# Side-chain chemistry at a nanobody interface with a STAS/SEC14 domain

A surface built from loops and helices poses two chemical problems at once. Its exposed backbone and polar side chains need new hydrogen-bond partners when a binder displaces their water, while its nonpolar groups need a close fit. The site considered here, on a STAS/SEC14 domain-containing protein from Gammaproteobacteria, presents this mixture to a nanobody (VHH).

Target sequence: MGIEHGEVSISLKGNIIVVRNVGAFNEYGAQQYTSGIEAIVNDLQDTSFSILINNLEFLGGTPEAYQELENYNVWLNQQKLIAKAMVITSNTTLDVINKLSPSRASQQTRSFDNEKDAMNWLQTIS

Starting nanobody sequence: EVQLVESGGGVVQPGGSLRLSCAASGFTGGDINDYWYRQAAGIERELIAAIEVGDWKYYVDSVKGRFTISRDNSENTMYLQMNSLRAEDTGLYYCATILPSESGISSDYWGQGTLVTVSS

This is the structural model for those sequences.
Amino acid sequence: MGIEHGEVSISLKGNIIVVRNVGAFNEYGAQQYTSGIEAIVNDLQDTSFSILINNLEFLGGTPEAYQELENYNVWLNQQKLIAKAMVITSNTTLDVINKLSPSRASQQTRSFDNEKDAMNWLQTIS
Amino acid sequence: EVQLVESGGGVVQPGGSLRLSCAASGFTGGDINDYWYRQAAGIERELIAAIEVGDWKYYVDSVKGRFTISRDNSENTMYLQMNSLRAEDTGLYYCATILPSESGISSDYWGQGTLVTVSS
């Protein structure tokens, strides 16, 4: 069907899902991101969780990728999410994400310029 | 040294049109993300349009259908075509760009702004 654009790595550290996104994403790359997190959340069942998203190397996406992100955030708002930290230094990229996925606004989120501070914050509140 | 210089601002009547330019130097153009922001008096700078890798274009609702972002990589210049201008479009217009470093981490670069005044 389509070829994924964008690279995603996803791991679980305790109850913190750690994600790294690299490059520009199409719909299929975005689905790799969203489906990976959904699988981990389903395996956690009733356990509350947090997410660390490293977007330092994220370069944006297609309109369809951002629509997938918005659909995913609608779903995520119904899950036992404690907090979400985004590691990002580009305020312009963050502005696009916020404009095109407005459902993330109801989540407890903070932005950081490095993973260490993001992880520390999540561990403090998790 | 990376530099962005906006031009094309001015005074225009409601319903009029302006074309803003953002000339870039100090880097090689191409597959990068470019943005237009505007800042009205007393308000924080707001994203209004983006053109991202692959020429994927996004607009906030208040300008959608009236403004068009584009770029010419051979001239290393980004544009904002503004049609059907309204008084509320008055403000400083900034261009911004993201450049990935050799480490892969992207940084924002900003111009100094060009003033657009929409008044009769």

Numbering is sequential along each chain and follows no antibody scheme. The target's loops contribute Ala24, Leu56 through Thr62, Thr89 and Ser90. Its helices contribute Pro63, Tyr66 and a face running from Asn91 to Leu100.

All structures and binding outcomes here are computed, and none has been tested by experiment. Each round edits the parent, meaning the best design so far, which is replaced only when a variant ranks above it.

## 1. W56H

Binder Trp56, in CDR2, rests against target Gly61, Thr62 and Pro63. Variant W56H, assessed against the target, shows a large predicted loss in affinity. It cannot be placed reliably, so its contacts are unknown. Histidine is aromatic, but its smaller, more polar ring probably covers this patch less well than the indole.

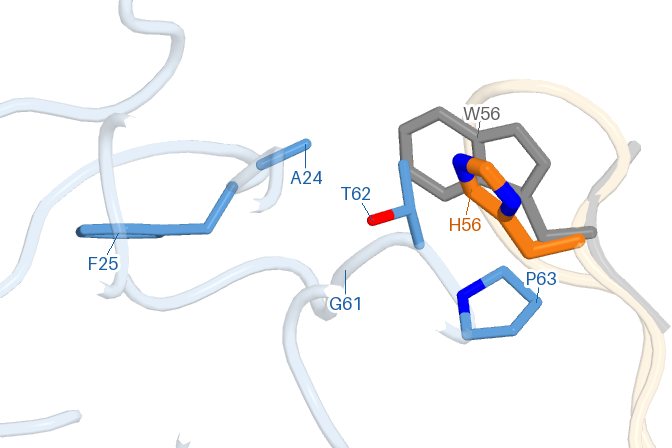
W56H is laid onto the parent's pose, with the old side chain in gray, the new one in orange and target residues, including Gly61, Thr62 and Pro63, in blue. The close-ups each come from a single predicted structure, whose polar contacts are dashed; the text goes by what most predictions agree on, which may be fewer bonds.

## 2. N33E and S106V

Binder Asn33, in CDR1, hydrogen-bonds to the backbone of target Leu59, while binder Ser106, in CDR3, bonds through its own backbone to target Leu56 and Thr89. What N33E and S106V do to predicted binding, relative to the parent, is reduce it sharply. No dependable complex emerges, and the loss cannot be assigned to either edit alone.

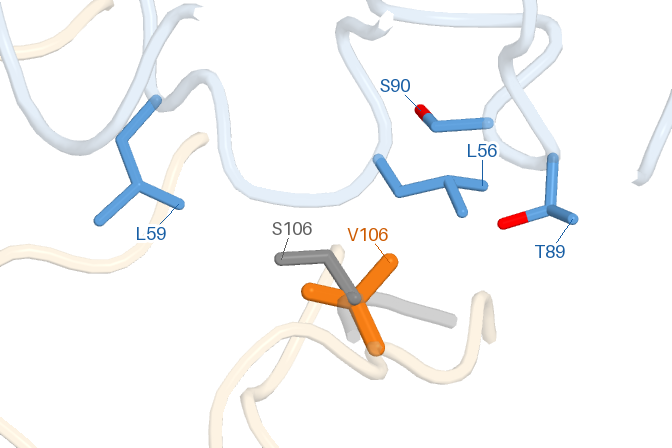
S106V is laid onto the parent's pose beside target Leu56, Leu59, Thr89 and Ser90.

## 3. W56T

Threonine, small and branched, replaces the binder indole that covers target Gly61 through Pro63. Once W56T is in the sequence, affinity is expected to be lower. Thr56 reaches only target Pro63, and the nanobody shifts. Binder Pro100 and Ile105 now meet target Leu59 and Leu56, respectively, but binder Glu52 loses its hydrogen bond to target Tyr66. The new contacts apparently do not repay those given up.

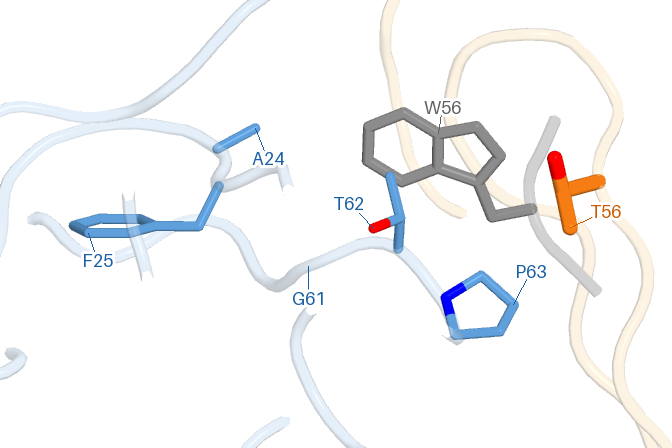
W56T is shown with target Ala24, Phe25 and Gly61 through Pro63.

## 4. W56Q

Glutamine offers a flexible amide in place of binder Trp56 and its contact with target Gly61, Thr62 and Pro63. If the binder takes on W56Q, its modeled engagement with the target is severely impaired. The variant finds no trustworthy binding position. Taken together, the three replacements suggest that this patch favors a broad, largely nonpolar surface.

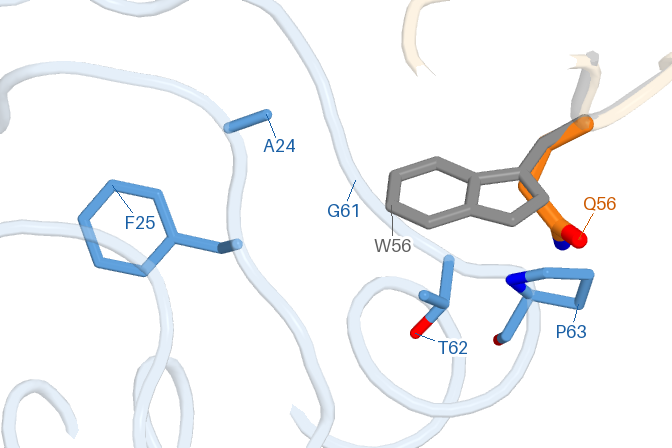
W56Q is superimposed on the parent's pose near target Gly61, Thr62 and Pro63.

## 5. D108Y

Binder Asp108, in CDR3, nestles against target Ser90 and Thr92, hydrogen-bonding to both and to the backbone of Asn91 and Thr92. Benchmarked against the parent, the D108Y variant ranks far lower for predicted binding. Its placement is uncertain. A carboxylate is well suited to the unpaired backbone NH groups at the start of a helix, and a bulky, neutral phenol probably cannot take over that role.

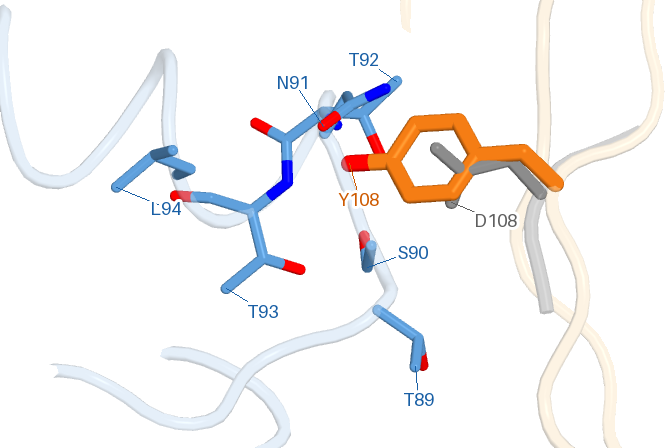
D108Y is laid onto the parent's pose beside target Thr89 through Leu94.

## 6. G104Y and D108Y

Tyrosines replace both binder Gly104, which only grazes target Leu56 and Glu57, and binder Asp108, the partner of target Ser90 through Thr92. As a result of G104Y and D108Y, much of the computed affinity is lost. The model yields no reliable contacts. D108Y alone was enough for a large loss, so little can be concluded about position 104.

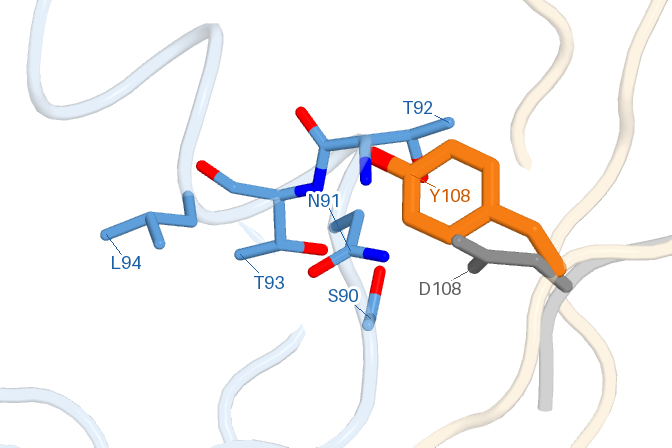
D108Y in the double variant is laid onto the parent's pose near target Ser90 through Leu94.

## 7. A50Q

The methyl group of binder Ala50, in CDR2, makes only glancing contact with target Val96. Variant A50Q, modeled against the target, shows a large loss in affinity. No convincing bound arrangement is found. One plausible reading is that the space here is too tight or too nonpolar for a long amide side chain.

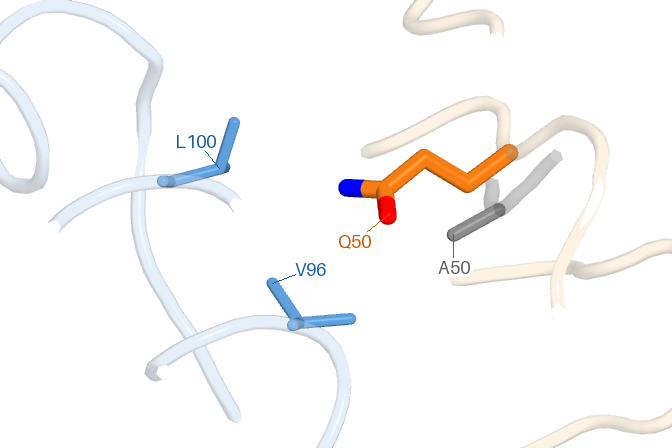
A50Q is shown with target Val96 and Leu100.

## 8. E52T and D108N

Two binder carboxylates are removed: Glu52 in CDR2, which hydrogen-bonds to target Tyr66, and Asp108, which bonds to target Ser90 through Thr92. The predicted effect of E52T and D108N is to reduce binding greatly. The geometry of the complex is left unresolved. Threonine may be too short, and asparagine trades an acceptor oxygen for a donor group, but this round cannot separate the two effects.

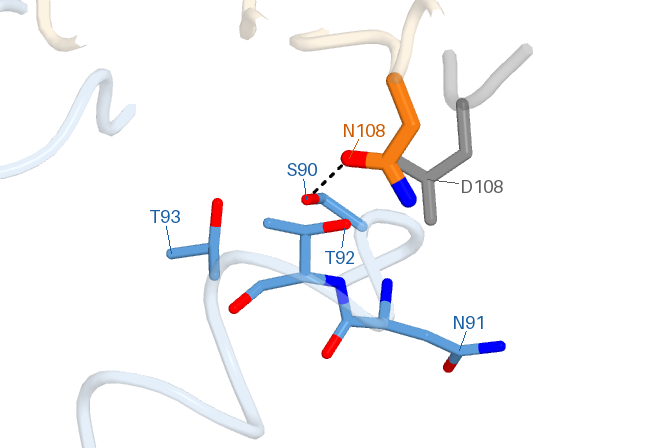
D108N is shown with target Ser90, Asn91, Thr92 and Thr93.

## 9. S107Y

Binder Ser107, in CDR3, has no consistent partner on the target. Once S107Y is in the sequence, affinity is predicted to be much higher. Tyr107 lies against target Thr89, and nearby binder Ile105 gains contact with target Leu56. The ring likely adds buried surface without sacrificing an existing interaction. This variant becomes the parent.

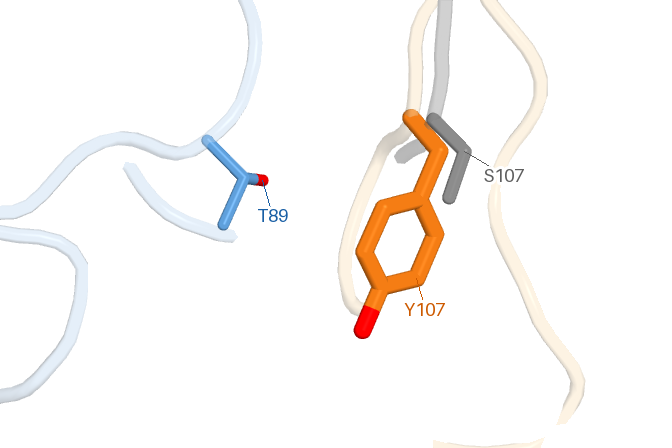
S107Y is shown beside target Thr89.

## 10. I105K

In the new parent, binder Ile105 leans on target Leu56. If the binder takes on I105K, its engagement is expected to be impaired. Lys105 still contacts that leucine, while binder Val53 loses a contact with target Gly61. A flexible, charged chain is probably a poorer match for leucine than a branched hydrocarbon is.

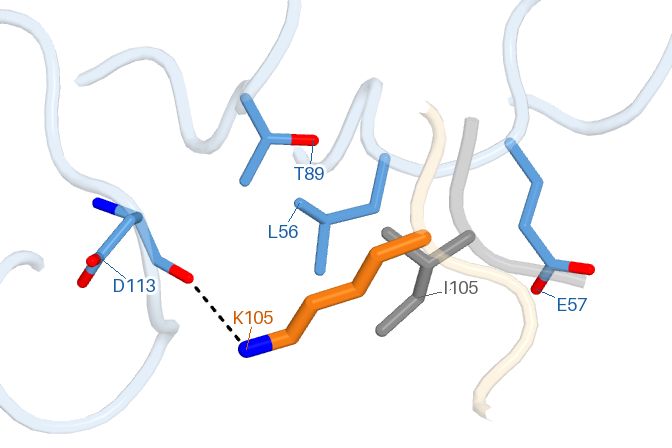
I105K is shown with target Leu56, Glu57, Thr89 and Asp113.

## 11. E52T

Binder Glu52 now hydrogen-bonds to both target Tyr66 and the backbone of target Gly61. Set against the parent, the E52T variant ranks far lower for computed binding. Thr52 only brushes target Gly61 through Pro63, although binder Ile105 picks up target Thr89. Threonine seems too short either to keep the bonds or to replace them with substantial packing.

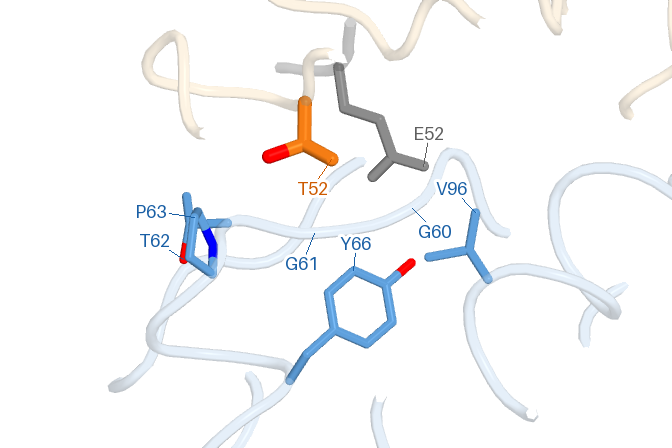
E52T is shown with target Gly60 through Pro63, Tyr66 and Val96.

## 12. I98Y

Binder Ile98, in CDR3, sits against target Leu59 and Ser90. As a result of I98Y, predicted affinity is neither appreciably gained nor lost. Tyr98 keeps both contacts, adds target Thr93 and hydrogen-bonds to the backbone of target Phe58. Binder Tyr58 leaves target Lys99 and gains Gly61, Pro63 and Tyr66, while binder Val53 parts from target Gly61. The gains and losses may simply cancel, and the parent keeps Ile98.

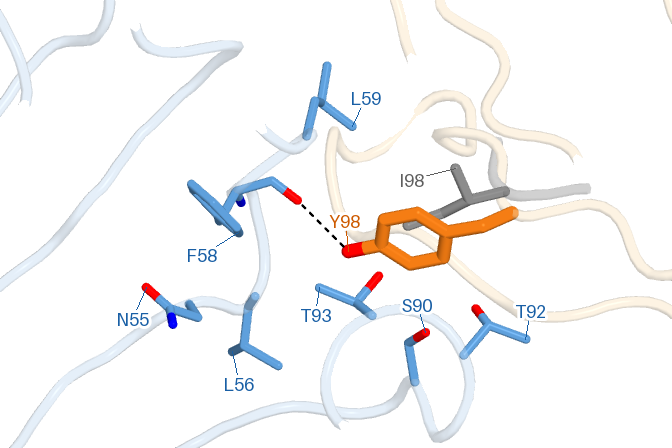
I98Y is shown among target residues including Phe58, Leu59, Ser90 and Thr93.

## 13. G54I

Binder Gly54, in CDR2, makes no lasting contact with the target. Variant G54I shows a large loss in modeled affinity. Ile54 scarcely reaches target Thr62, and binder Val53 loses target Ala24, though binder Leu47 and Ile98 gain contacts along the helical face. These changes do not explain so large a loss. The loop may need a backbone shape that glycine adopts more easily.

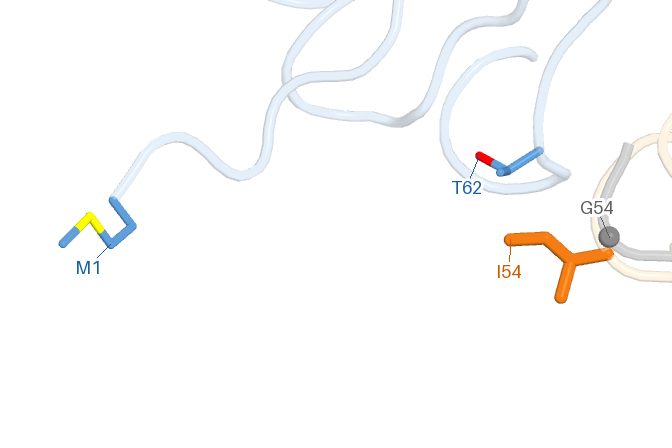
G54I is shown with target Met1 and Thr62.

## 14. N33V and V53S

Binder Asn33 bonds to the backbone of target Leu59, and binder Val53 fits against target Ala24, Gly61 and Thr62. What N33V and V53S do together is reduce predicted binding sharply. Val33 only skims target Leu59, and Ser53 holds no stable contact. Binder Glu52 and Tyr58 also lose target Tyr66 and Lys99, respectively, despite gains at binder Leu47 and Ile98. One edit removes a polar partner for backbone and the other removes nonpolar packing, so either could be responsible.

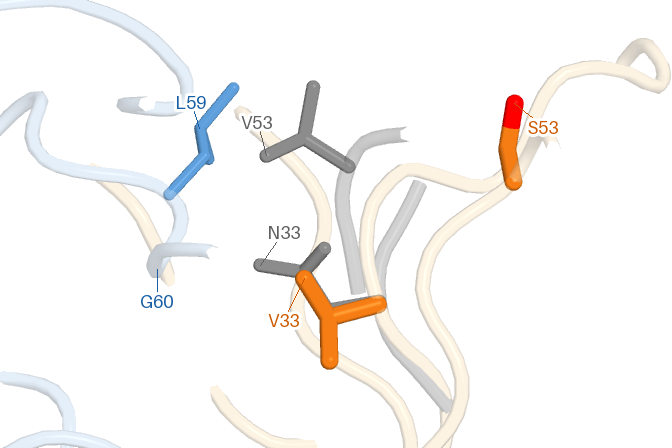
V53S and N33V are shown near target Leu59 and Gly60, with the parent laid onto the new pose.

## 15. Y35E

Binder Tyr35, in CDR1, covers target Thr92 and Val96, one helical turn apart. Once Y35E is in the sequence, affinity is expected to be far lower. The variant has no well-defined position on the target. The edit probably removes useful ring packing and brings a charge to a surface that cannot compensate for its lost water.

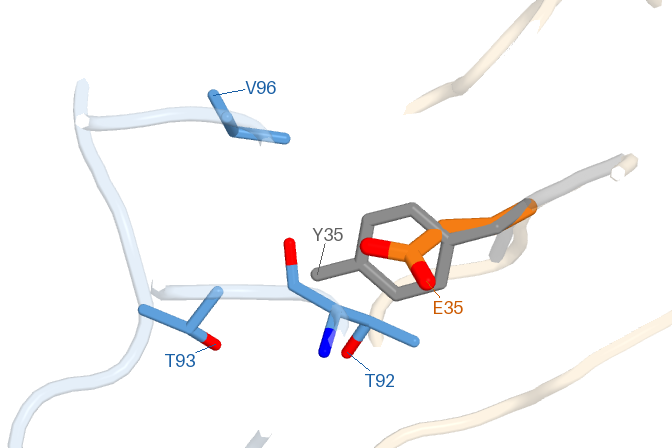
Y35E is laid onto the parent's pose beside target Thr92, Thr93 and Val96.

## 16. Y58D and S106K

Binder Tyr58, in CDR2, lies along target Lys99 and Leu100, while the backbone of binder Ser106 bonds to target Leu56 and Thr89. If the binder takes on Y58D and S106K, its predicted engagement is strongly impaired. Asp58 forms a salt bridge with target Lys99, and Lys106 keeps the backbone bonds while adding contact with target Glu57 and Leu59. Binder Val53 loses target Gly61. The ion pair may be a poor exchange for aromatic packing, although neither edit is tested alone.

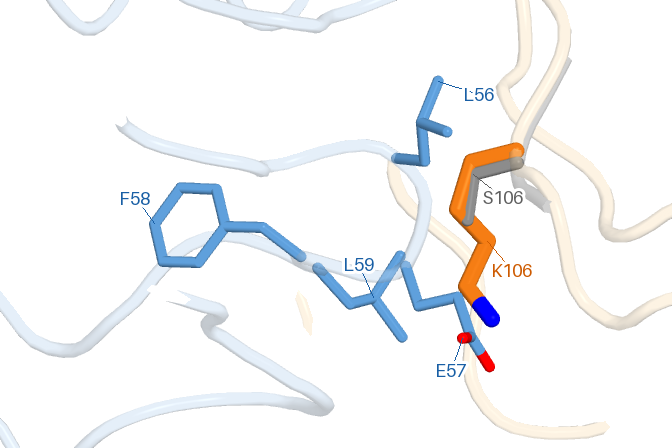
S106K is shown with target Leu56 through Leu59.

## 17. N33E and E52L

Binder Asn33 hydrogen-bonds to the backbone of target Leu59, and binder Glu52 to target Tyr66 and the Gly61 backbone. Benchmarked against the parent, the variant with N33E and E52L ranks higher for predicted binding. Glu33 meets target Gly60 and takes over both bonds formerly made by Glu52, while Leu52 settles against target Tyr66 and Val96. Binder Val53 and Ser106 gain bonds to the target backbone and binder Ile98 reaches target Thr93, though binder Ile105 releases target Leu56.

The edits appear to cooperate, with one relocating the carboxylate and the other filling its former place with hydrocarbon. In round 2, by contrast, Glu33 was added with Glu52 still present, and the charges may have repelled each other. Both edits are carried forward alongside S107Y.

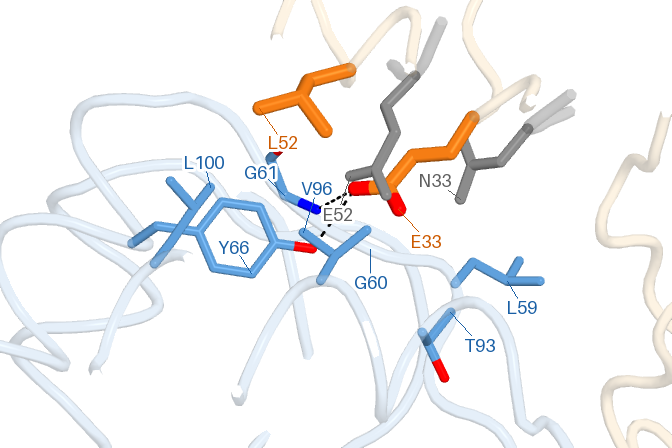
E52L and N33E are shown with target residues including Gly60, Gly61, Tyr66 and Val96.

## 18. S106V

Binder Ser106 bonds through its backbone to target Leu56 and Thr89, and now through its hydroxyl to the backbone of target Phe58. As a result of S106V, predicted affinity is gained. Val106 gives up the hydroxyl bond, keeps the backbone bonds and fits against target Glu57 and Leu59. Binder Ile105 also regains target Leu56. The added packing likely outweighs the lost bond, which suggests that the loss in round 2 depended on the accompanying residues. The edit is retained.

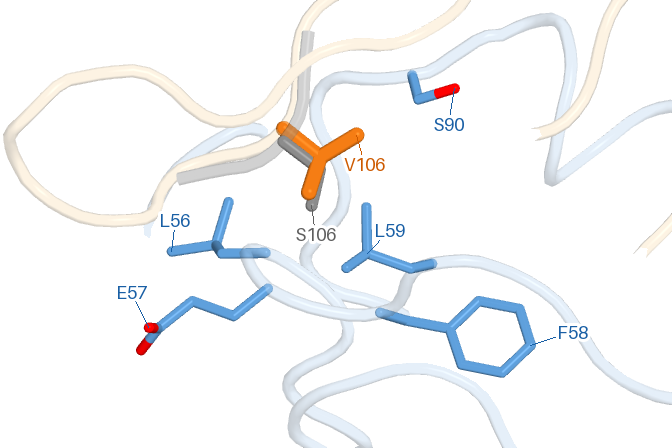
S106V is shown with target Leu56 through Leu59 and Ser90.

## The resulting design

The best design overall carries N33E, E52L, S106V and S107Y. It ranks far above the start for predicted binding, and its interface is modeled with confidence.

Final nanobody sequence: EVQLVESGGGVVQPGGSLRLSCAASGFTGGDIEDYWYRQAAGIERELIAAILVGDWKYYVDSVKGRFTISRDNSENTMYLQMNSLRAEDTGLYYCATILPSESGIVYDYWGQGTLVTVSS

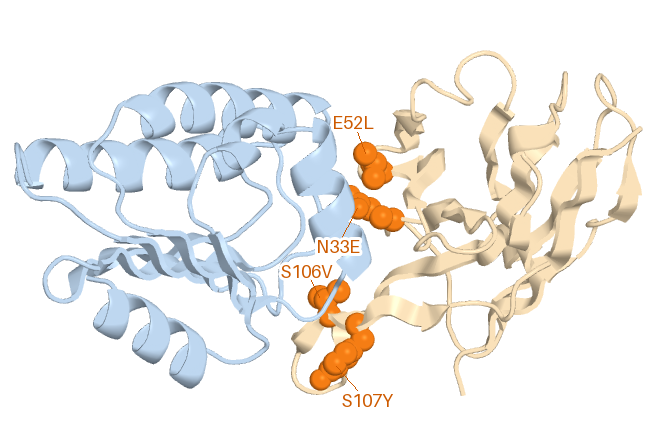
The final complex is shown with the target in pale blue, the binder in pale orange and the side chains that differ from the start as orange spheres.

## What this target asks of a binder

Along the target helix that begins at Asn91, the predictions favor a short carboxylate at binder position 108, bonded to target Ser90 through Thr92. Aromatic and aliphatic side chains cover the rest of that face. Binder Tyr35 meets target Thr92 and Val96, and binder Tyr58 meets target Lys99 and Leu100. Framework residues Tyr37, Leu47 and Trp110 of the binder also contact the helix, although they were never varied.

Around target Gly61, the favored arrangement is binder Glu33, bonded to the backbone, together with binder Leu52 against target Val96. Their contacts with target Tyr66 do not persist in the final model. Beside them, the predictions favor a compact nonpolar residue at binder position 53 and tryptophan at 56, over target Pro63. In CDR3 they favor isoleucine at 105, valine at 106 with its backbone bonds intact, and tyrosine at 107 against target Thr89. Position 98 accepts isoleucine or tyrosine about equally.

The predictions argue against enlarging binder Ala50 or Gly54, shrinking Trp56, putting threonine at 52 or tyrosine at 108, and introducing charge at 35 or 105. Paired edits give more tentative warnings against aspartate at 58 and against glutamates at both 33 and 52. Overall, the models favor a few precisely placed carboxylates facing the target's exposed backbone, surrounded by closely fitting nonpolar and aromatic side chains.